Fitting a nanobody to a pentapeptide repeat protein

How does a binder cover a greasy patch when charged side chains stand right beside it? That was the problem posed by a pentapeptide repeat-containing protein from a Chloroflexota bacterium, where a helix presented leucines, isoleucine and methionine alongside lysine, glutamate and arginine. Burying hydrocarbon is generally favorable, but charged groups stripped of water need new partners.

The target's sequence was: MLDKEQLRILLMGSDEWNTWRAGEKYLSGIAVTPELEKAHLNNLDLSHADLSGANLLLADLRGADLRGADLSQANLRGADLSKAYLGGAVLHETVFELTTFRETDFSYCKMQSTVLFNCDIRDCRGLLEVDHEGPSYINKETIRKSADFIPLRFLLELGAFDNLPSCKKNI

The starting nanobody was: EVQLVESGGGLVQAGGSLRLSCAASGSSVRIYAMGWYRQAPGKQRVVVASITDGGSPLYSNSVKGRFTISRDNAKNTVYLQMNSLKPEDTAVYYCWLLSDSDEMYWGQGTQVTVSS

Predicted complex (target, then binder):
């Protein structure tokens, strides 16, 4: 679901959004789930935004600046992250399924238990600069969709041993 | 089908004022909110102000106290009064509309240039 008032606050920028998130946590004692399904967030400056736990199902994030954003436990299924910047973003338990990654910049993002299912990541930038803080999950369909162009070191650093090619590629 | 028509942009000296307007036409869509964002060359878009159909405004910190958003419900028009303009306010300003049915609409933009 899209909560239009939450979207209006987020559109005002990360500072206003983060202030609202902190106030909601203080008043309720429980973090409110950001409801941003199908939100139009393209080309927006969302750097350092607290989007932890956010429902971003099918969101348009093309060209968004997400550097330093907290996307822990966010649902990005079907979202479009083409040309987005994820530098320094926290991707702990973040779900990417059927997510579009044309020219997405992953440099220095932080991965732990990150889910990459049924995605094409061949055109991503910065996969070798990812900060792996623990193992993550990639399925065989993502490898197939990426036409075997995923760097072997990235797969090793994910801990994706079940998805490694059978020792036939140069390291 | 919603059309957004902006006007009021131009060139102004630092410390000066401009008033932007944006009219929504060609639609029976229910409006949740209207607002303004700006984009300077080579920069990301930044929302500067929004107002709900009930008249509840929000402002970014960069314009708080200098810009005032208002609306004319009878004309489906939103206004942005921009006072104490600075060179860093130079950008293309775009109107936007968020409908009750979760649709977003964008205007064509109007150039604001603030000279020092």
């Amino acid at each position: 679901m899209l909560d239009k008032e939450q979207l209006r606050i987020l559109l005002m920028g990360s500072d206003e959004w983060n202030t609202w998130r902190a106030g909601e946590k203080y008043l309720s004692g429980i973090a409110v789930t950001p409801e941003l399904e199908k939100a139009h967030l393209n080309n927006l400056d969302l750097s350092h935004a607290d989007l932890s736990g956010a429902n971003l199902l099918l969101a348009d994030l093309r060209g968004a600046d997400l550097r330093g954003a907290d996307l822990s436990q966010a649902n990005l299924r079907g979202a479009d992250l083409s040309k987005a910047y994820l530098g320094g973003a926290v991707l702990h338990e973040t779900v990417f399924e059927l997510t579009t990654f044309r020219e997405t910049d992953f440099s220095y993002c932080k991965m732990q238990s990150t889910v990459l299912f049924n995605c094409d990541i061949r055109d991503c930038r910065g996969l070798l600069e990812v900060d792996h803080e623990g193992p993550s999950y990639i399925n065989k369909e993502t490898i197939r969709k990426s036409a075997d162009f995923i760097p072997l070191r990235f797969l090793l650093e994910l801990g994706a041993f079940d998805n490694l090619p059978s020792c036939k590629k140069n390291i | 089908e919603v059309q957004l028509v902006e006007s009021g942009g131009g060139l102004v000296q630092a410390g000066g004022s401009l008033r932007l307007s944006c009219a929504a036409s060609g639609s029976s869509v229910r409006i949740y909110a209207m607002g303004w964002y700006r984009q300077a060359p080579g920069k990301q878009r930044v929302v500067v102000a929004s107002i709900t159909d009930g008249g509840s405004p929000l402002y970014s910190n960069s314009v708080k106290g200098r810009f005032t958003i208002s609306r004319d419900n009878a004309k489906n028009t939103v206004y942005l009064q921009m006072n104490s303009l600075k060179p860093e306010d130079t950008a293309v300003y775009y109107c936007w509309l968020l409908s009750d049915s979760d649709e977003m609409y964008w205007g064509q933009g109007t150039q604001v240039t603030v000279s020092s």

None of these binders was made or tested, so every structure and outcome is a computed prediction. Numbering runs sequentially along each chain, not by an antibody scheme, and residues are the binder's unless assigned to the target.

Initially, all three binding loops, or CDRs, met the helix, while the framework reached both the helix and neighboring target loops. Each step altered the best design so far, the incumbent.

We begin in CDR2 with T52N, at a threonine that lay against target R8. With this substitution, the nanobody was predicted to bind better. Asparagine kept that contact and added a hydrogen bond to target E5, which may have helped in this setting. T52N was carried forward.

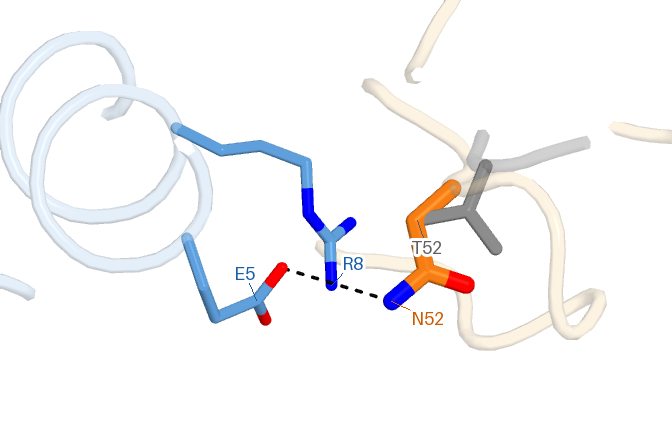
T52N beside target E5 and R8, with the old side chain gray, the new one orange and target residues blue. Here and below, any dashes link polar atoms that lie close in one sampled model; the text counts only contacts that most of the models share.

Next came N52E/D102N/M104Y. N52 touched target E5 and R8, while in CDR3, D102 met target L2 and formed a salt bridge with target K4, and M104 rested on target H40. By the model's reckoning, this was a far weaker binder than the incumbent. It could not be placed reliably and was dropped. Putting glutamate near glutamate while removing a salt bridge plausibly spoiled the charge pairing.

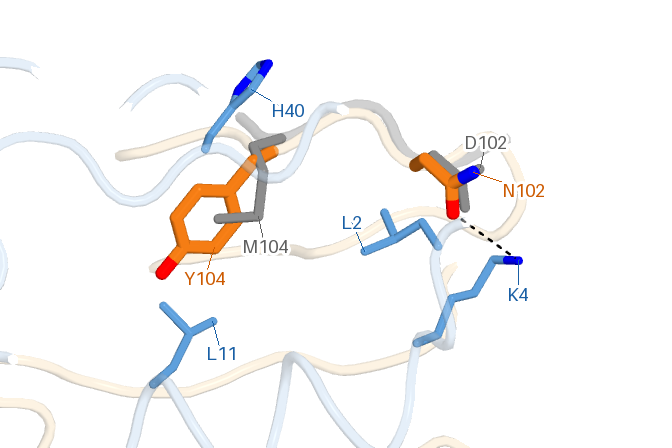
D102N and M104Y with target L2, K4, L11 and H40.

Y32R/L58W/M104T altered all three loops. Y32 contacted target K4 and E5, L58 covered target R8, I9 and M12, and M104 met target H40. Grafting these onto the incumbent greatly loosened its predicted grip. No dependable complex emerged; charge repulsion or an oversized tryptophan could have been responsible.

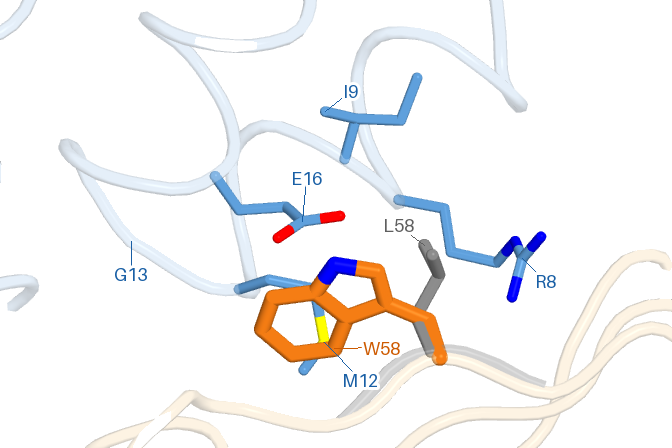
L58W laid onto the earlier pose, near target R8, I9 and M12.

S50Y replaced a CDR2 serine that nestled against target R8 and hydrogen-bonded to it. Relative to the incumbent, this made a far poorer binder in the prediction. There was no trustworthy structure to inspect, but an aromatic ring probably could not fit where a small hydroxyl had reached the arginine.

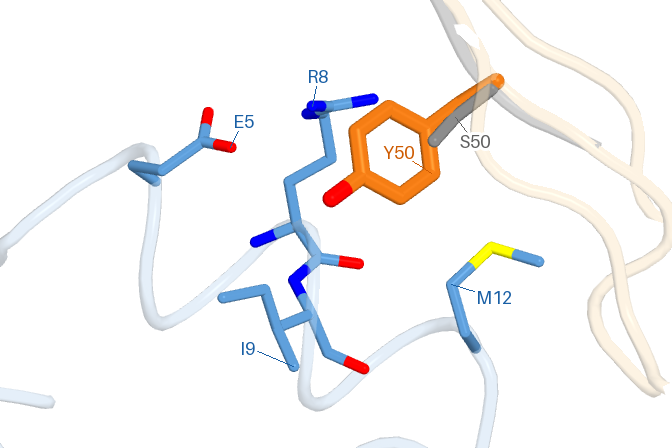
S50Y laid onto the earlier pose, among target E5, R8, I9 and M12.

In CDR1, A33F changed an alanine that only grazed target R8. Judged against the incumbent, the variant's computed hold was firmer. The ring lay against target R8 and L11, probably filling space beside the leucine and the arginine's hydrocarbon stem. It was kept, although Q44 lost a hydrogen bond to the target's G63 backbone and W106 lost contact with target H40.

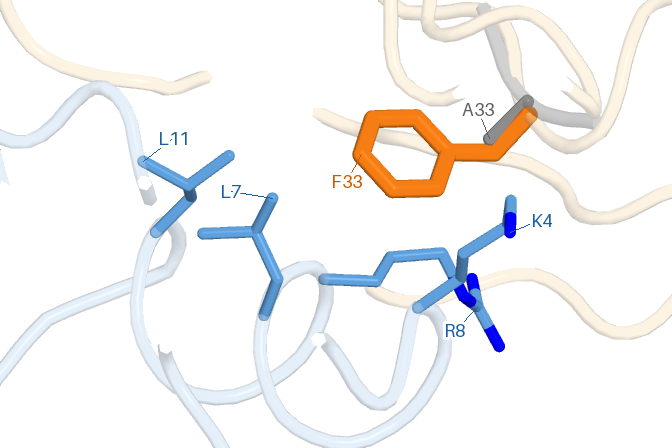
A33F with target K4, L7, R8 and L11.

I51W/S56T/W96Q followed. I51 brushed target R8, S56 made a backbone hydrogen bond with that arginine, and W96 leaned on target L11. With these substitutions, binding was expected to be far worse. The model offered no convincing arrangement. Tryptophan at position 51 might have distorted CDR2, but no single change was isolated.

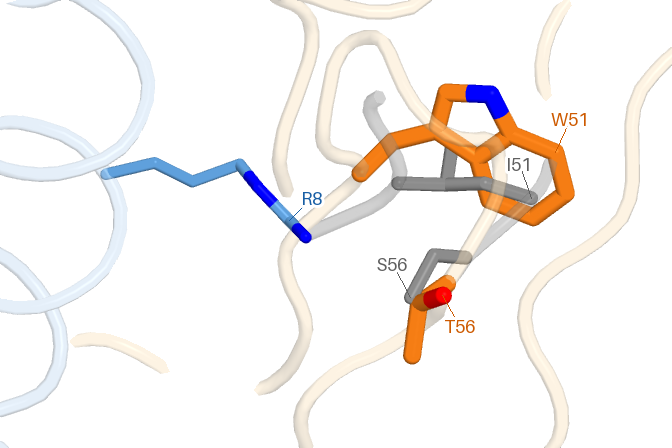
S56T and I51W laid onto the earlier pose, beside target R8.

N52V exchanged the amide that touched target R8 and bonded to target E5 for a branched hydrocarbon. The model reckoned this a much weaker binder than the incumbent. Valine still met the arginine, but the bond to the glutamate vanished, as did the backbone bond between S56 and target R8. Framework contacts gained with target N43 and G63 did not compensate. A wholly nonpolar group probably suited this charged neighborhood badly.

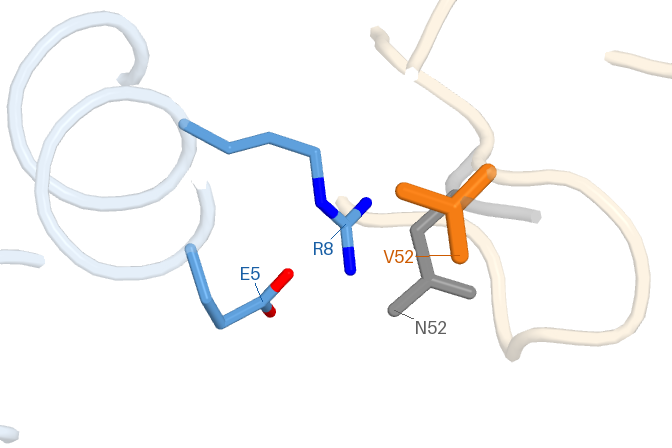
N52V beside target E5 and R8.

In F33Y/N52Q/L98Y, the outgoing phenylalanine touched target R8 and L11, the asparagine target E5 and R8, and the leucine target K4 and L7. Adding the trio to the incumbent sharply loosened its modelled grip, leaving its position uncertain. Every replacement was larger, so crowding was one possible cause.

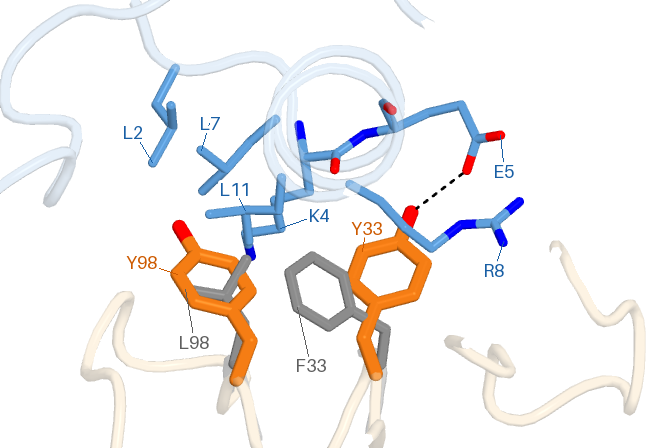
F33Y and L98Y with target K4, L7, R8 and L11 among the residues drawn.

Y32V/F33L/W96H changed three aromatics. Y32 lay on target K4 and bonded to target E5, F33 covered target R8 and L11, and W96 shared that leucine. Compared with the incumbent, the result was a far poorer predicted binder, with no clear docking geometry. Smaller side chains may have left the helix poorly covered, and valine could not replace the tyrosine's hydrogen bond.

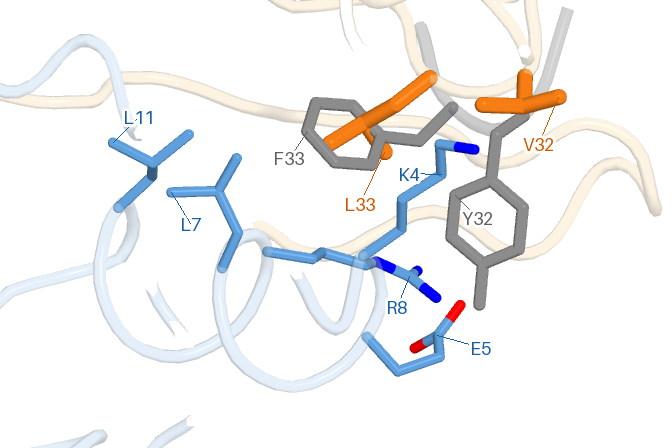
F33L and Y32V with target K4, E5, L7, R8 and L11.

D100V removed a charge from CDR3, where the aspartate made a backbone hydrogen bond with target K4. The predicted hold was neither firmer nor looser than that of the incumbent, which stayed. Valine kept the bond, suggesting that the main chain mattered here more than the side chain.

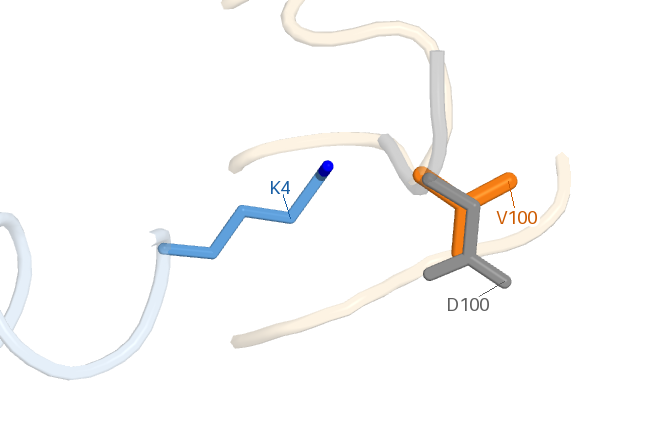
D100V beside target K4.

That substitution returned within S50T/S99N/D100V. S50 hydrogen-bonded to target R8, S99 skimmed target K4, and D100 had its backbone bond to that lysine. With all three made, the nanobody was predicted to bind better, and they were carried forward. T50 retained packing and a hydrogen bond with target R8, though a backbone bond disappeared; contacts at the other two positions were unchanged. Threonine's extra methyl may have improved the fit, but its contribution was not isolated.

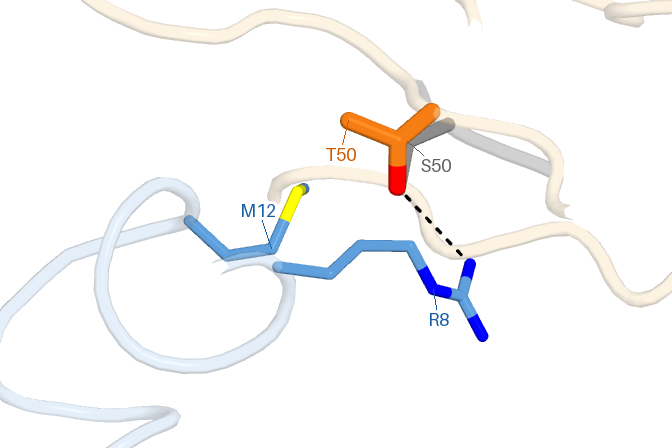
S50T with target R8 and M12.

W96I/L98Q/N99F reworked CDR3, where W96 met target L11, L98 met target K4, and N99 scarcely reached that lysine. In the model's estimation, this was a stronger binder, and it became the incumbent. I96 only grazed target L11, Q98 still lay along target K4, and F99 remained marginal. Meanwhile, Y32 gained packing against target E5, and F33 against target L7. Perhaps the changes together let CDR1 settle closer to the helix.

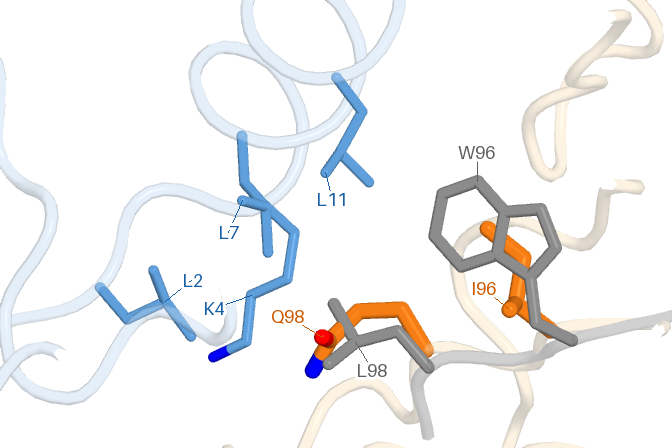
L98Q and W96I with target L2, K4, L7 and L11.

F99G then removed a side chain that hardly touched target K4. Introducing it left the computed grip about unchanged, so F99 stayed. Glycine was similarly peripheral, suggesting that the ring was dispensable. Elsewhere, K64 gained a salt bridge with target E16, while N52 lost its bond to target E5.

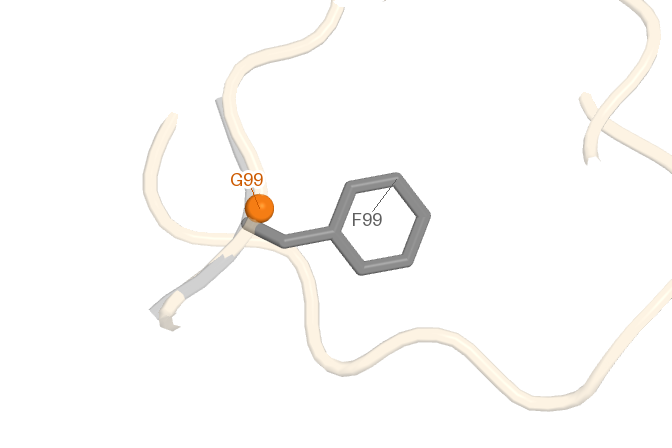
F99G, with no target residue near enough to be drawn.

L58F/V100F/D102V changed the leucine over target R8, I9 and M12, the valine with a backbone bond to target K4, and the aspartate against target L2 and K4. Relative to the incumbent, predicted binding was far poorer, and no reliable complex formed in the model. Added bulk and the missing negative charge were both plausible causes.

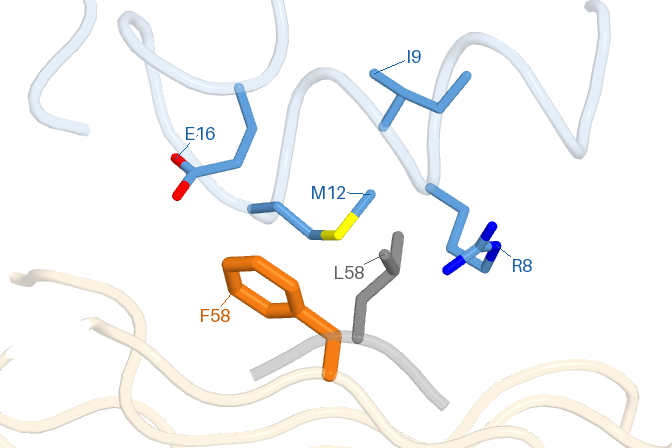
L58F with target R8, I9, M12 and E16.

I51L/L58K/D102S revisited that same leucine and aspartate, along with the isoleucine at the fringe of target R8. Set against the incumbent, its modelled hold was much looser. The new contacts could not be established, but lysine seemed ill suited to target I9 and M12, and serine could not form a salt bridge with target K4.

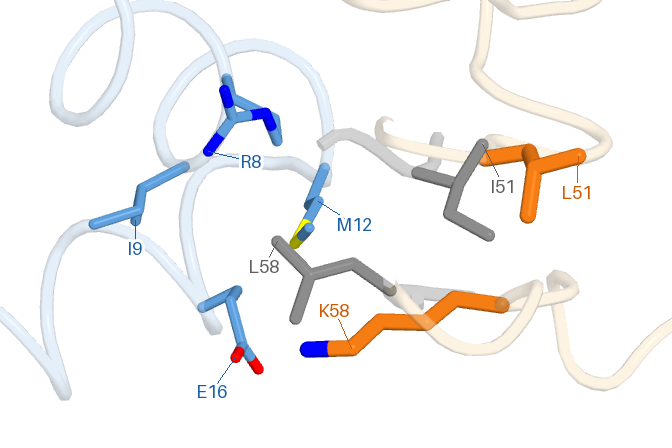
L58K and I51L with target R8, I9, M12 and E16.

S56R put arginine at the CDR2 position that shared a backbone hydrogen bond with target R8. With this change, the nanobody was expected to bind about equally well, and serine was retained. The bond survived despite the two positive charges lying close, perhaps because water screened their repulsion.

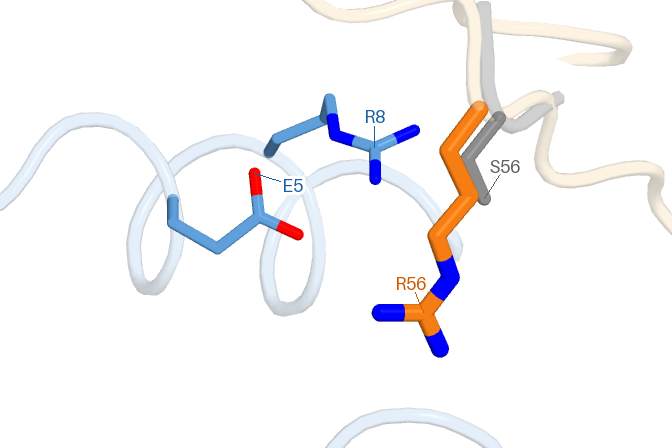
S56R beside target E5 and R8.

Y32R now appeared alone, replacing the ring that lay across target K4 and E5 and hydrogen-bonded to the latter. By the model's account, it bound far more weakly than the incumbent, with no credible placement. Arginine might have paired with the glutamate, but losing the ring and approaching the lysine probably cost more. This substitution could also have sufficed to sink the earlier trio containing it.

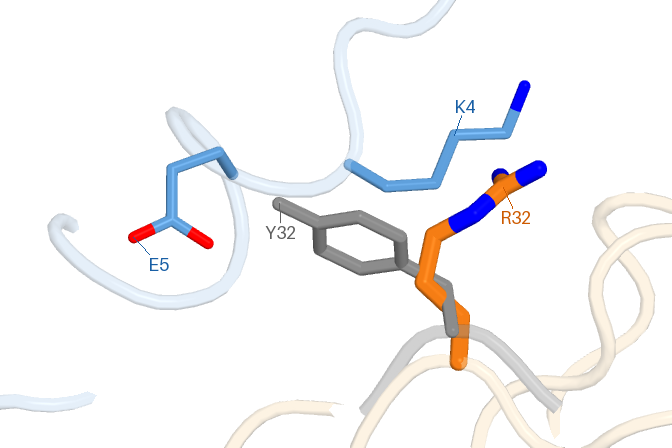
Y32R beside target K4 and E5.

N52T restored the original threonine in place of the asparagine touching target E5 and R8. Grafting it onto the incumbent left the predicted grip essentially unchanged, and N52 stayed. Threonine rested on target R8 without bonding to target E5, so that bond was apparently dispensable in this later setting.

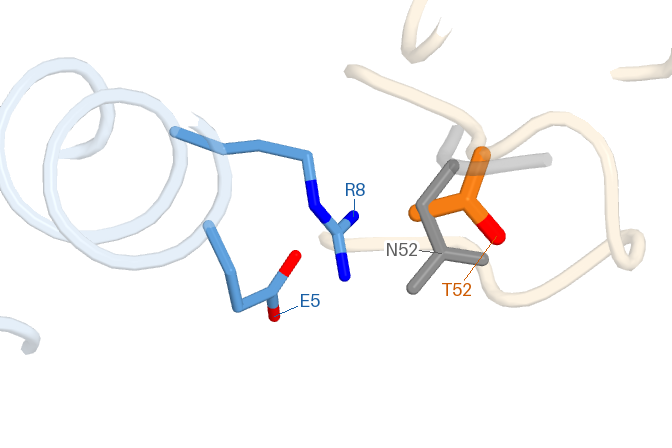
N52T beside target E5 and R8.

The best design overall carried A33F/S50T/T52N/W96I/L98Q/S99F/D100V. It had a confidently modelled interface and was predicted to bind far better than the starting nanobody.

Its sequence was: EVQLVESGGGLVQAGGSLRLSCAASGSSVRIYFMGWYRQAPGKQRVVVATINDGGSPLYSNSVKGRFTISRDNAKNTVYLQMNSLKPEDTAVYYCILQFVSDEMYWGQGTQVTVSS

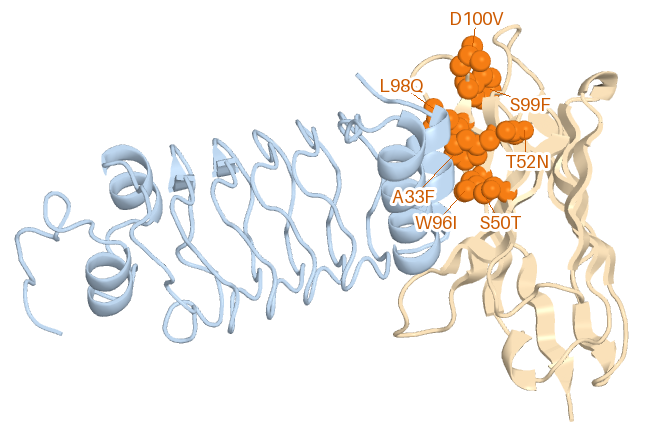
The whole final complex, with the target pale blue, the binder pale orange and side chains that differ from the start as orange spheres.

So what did this target want? The predictions favored aromatics in CDR1: tyrosine at 32 against target K4 and E5, and phenylalanine at 33 across target K4, L7, R8 and L11. Around that arginine they favored compact polar residues, serine or threonine at 50 and asparagine or threonine at 52. The best design also kept V47 and L58 on the hydrophobic patch around target M12, D102 paired with target K4, and Q44 and R45 bonded to the target's loop backbone, though none of these was varied alone. Isoleucine at 96 and glutamine at 98 were favored as part of a group, while positions 56, 99 and 100 tolerated quite different side chains.

The predictions argued against arginine at 32, a bulky ring at 50 and valine at 52. More tentatively, since those changes came only in combinations, they discouraged adding bulk or charge at 58 and giving up the acid at 102.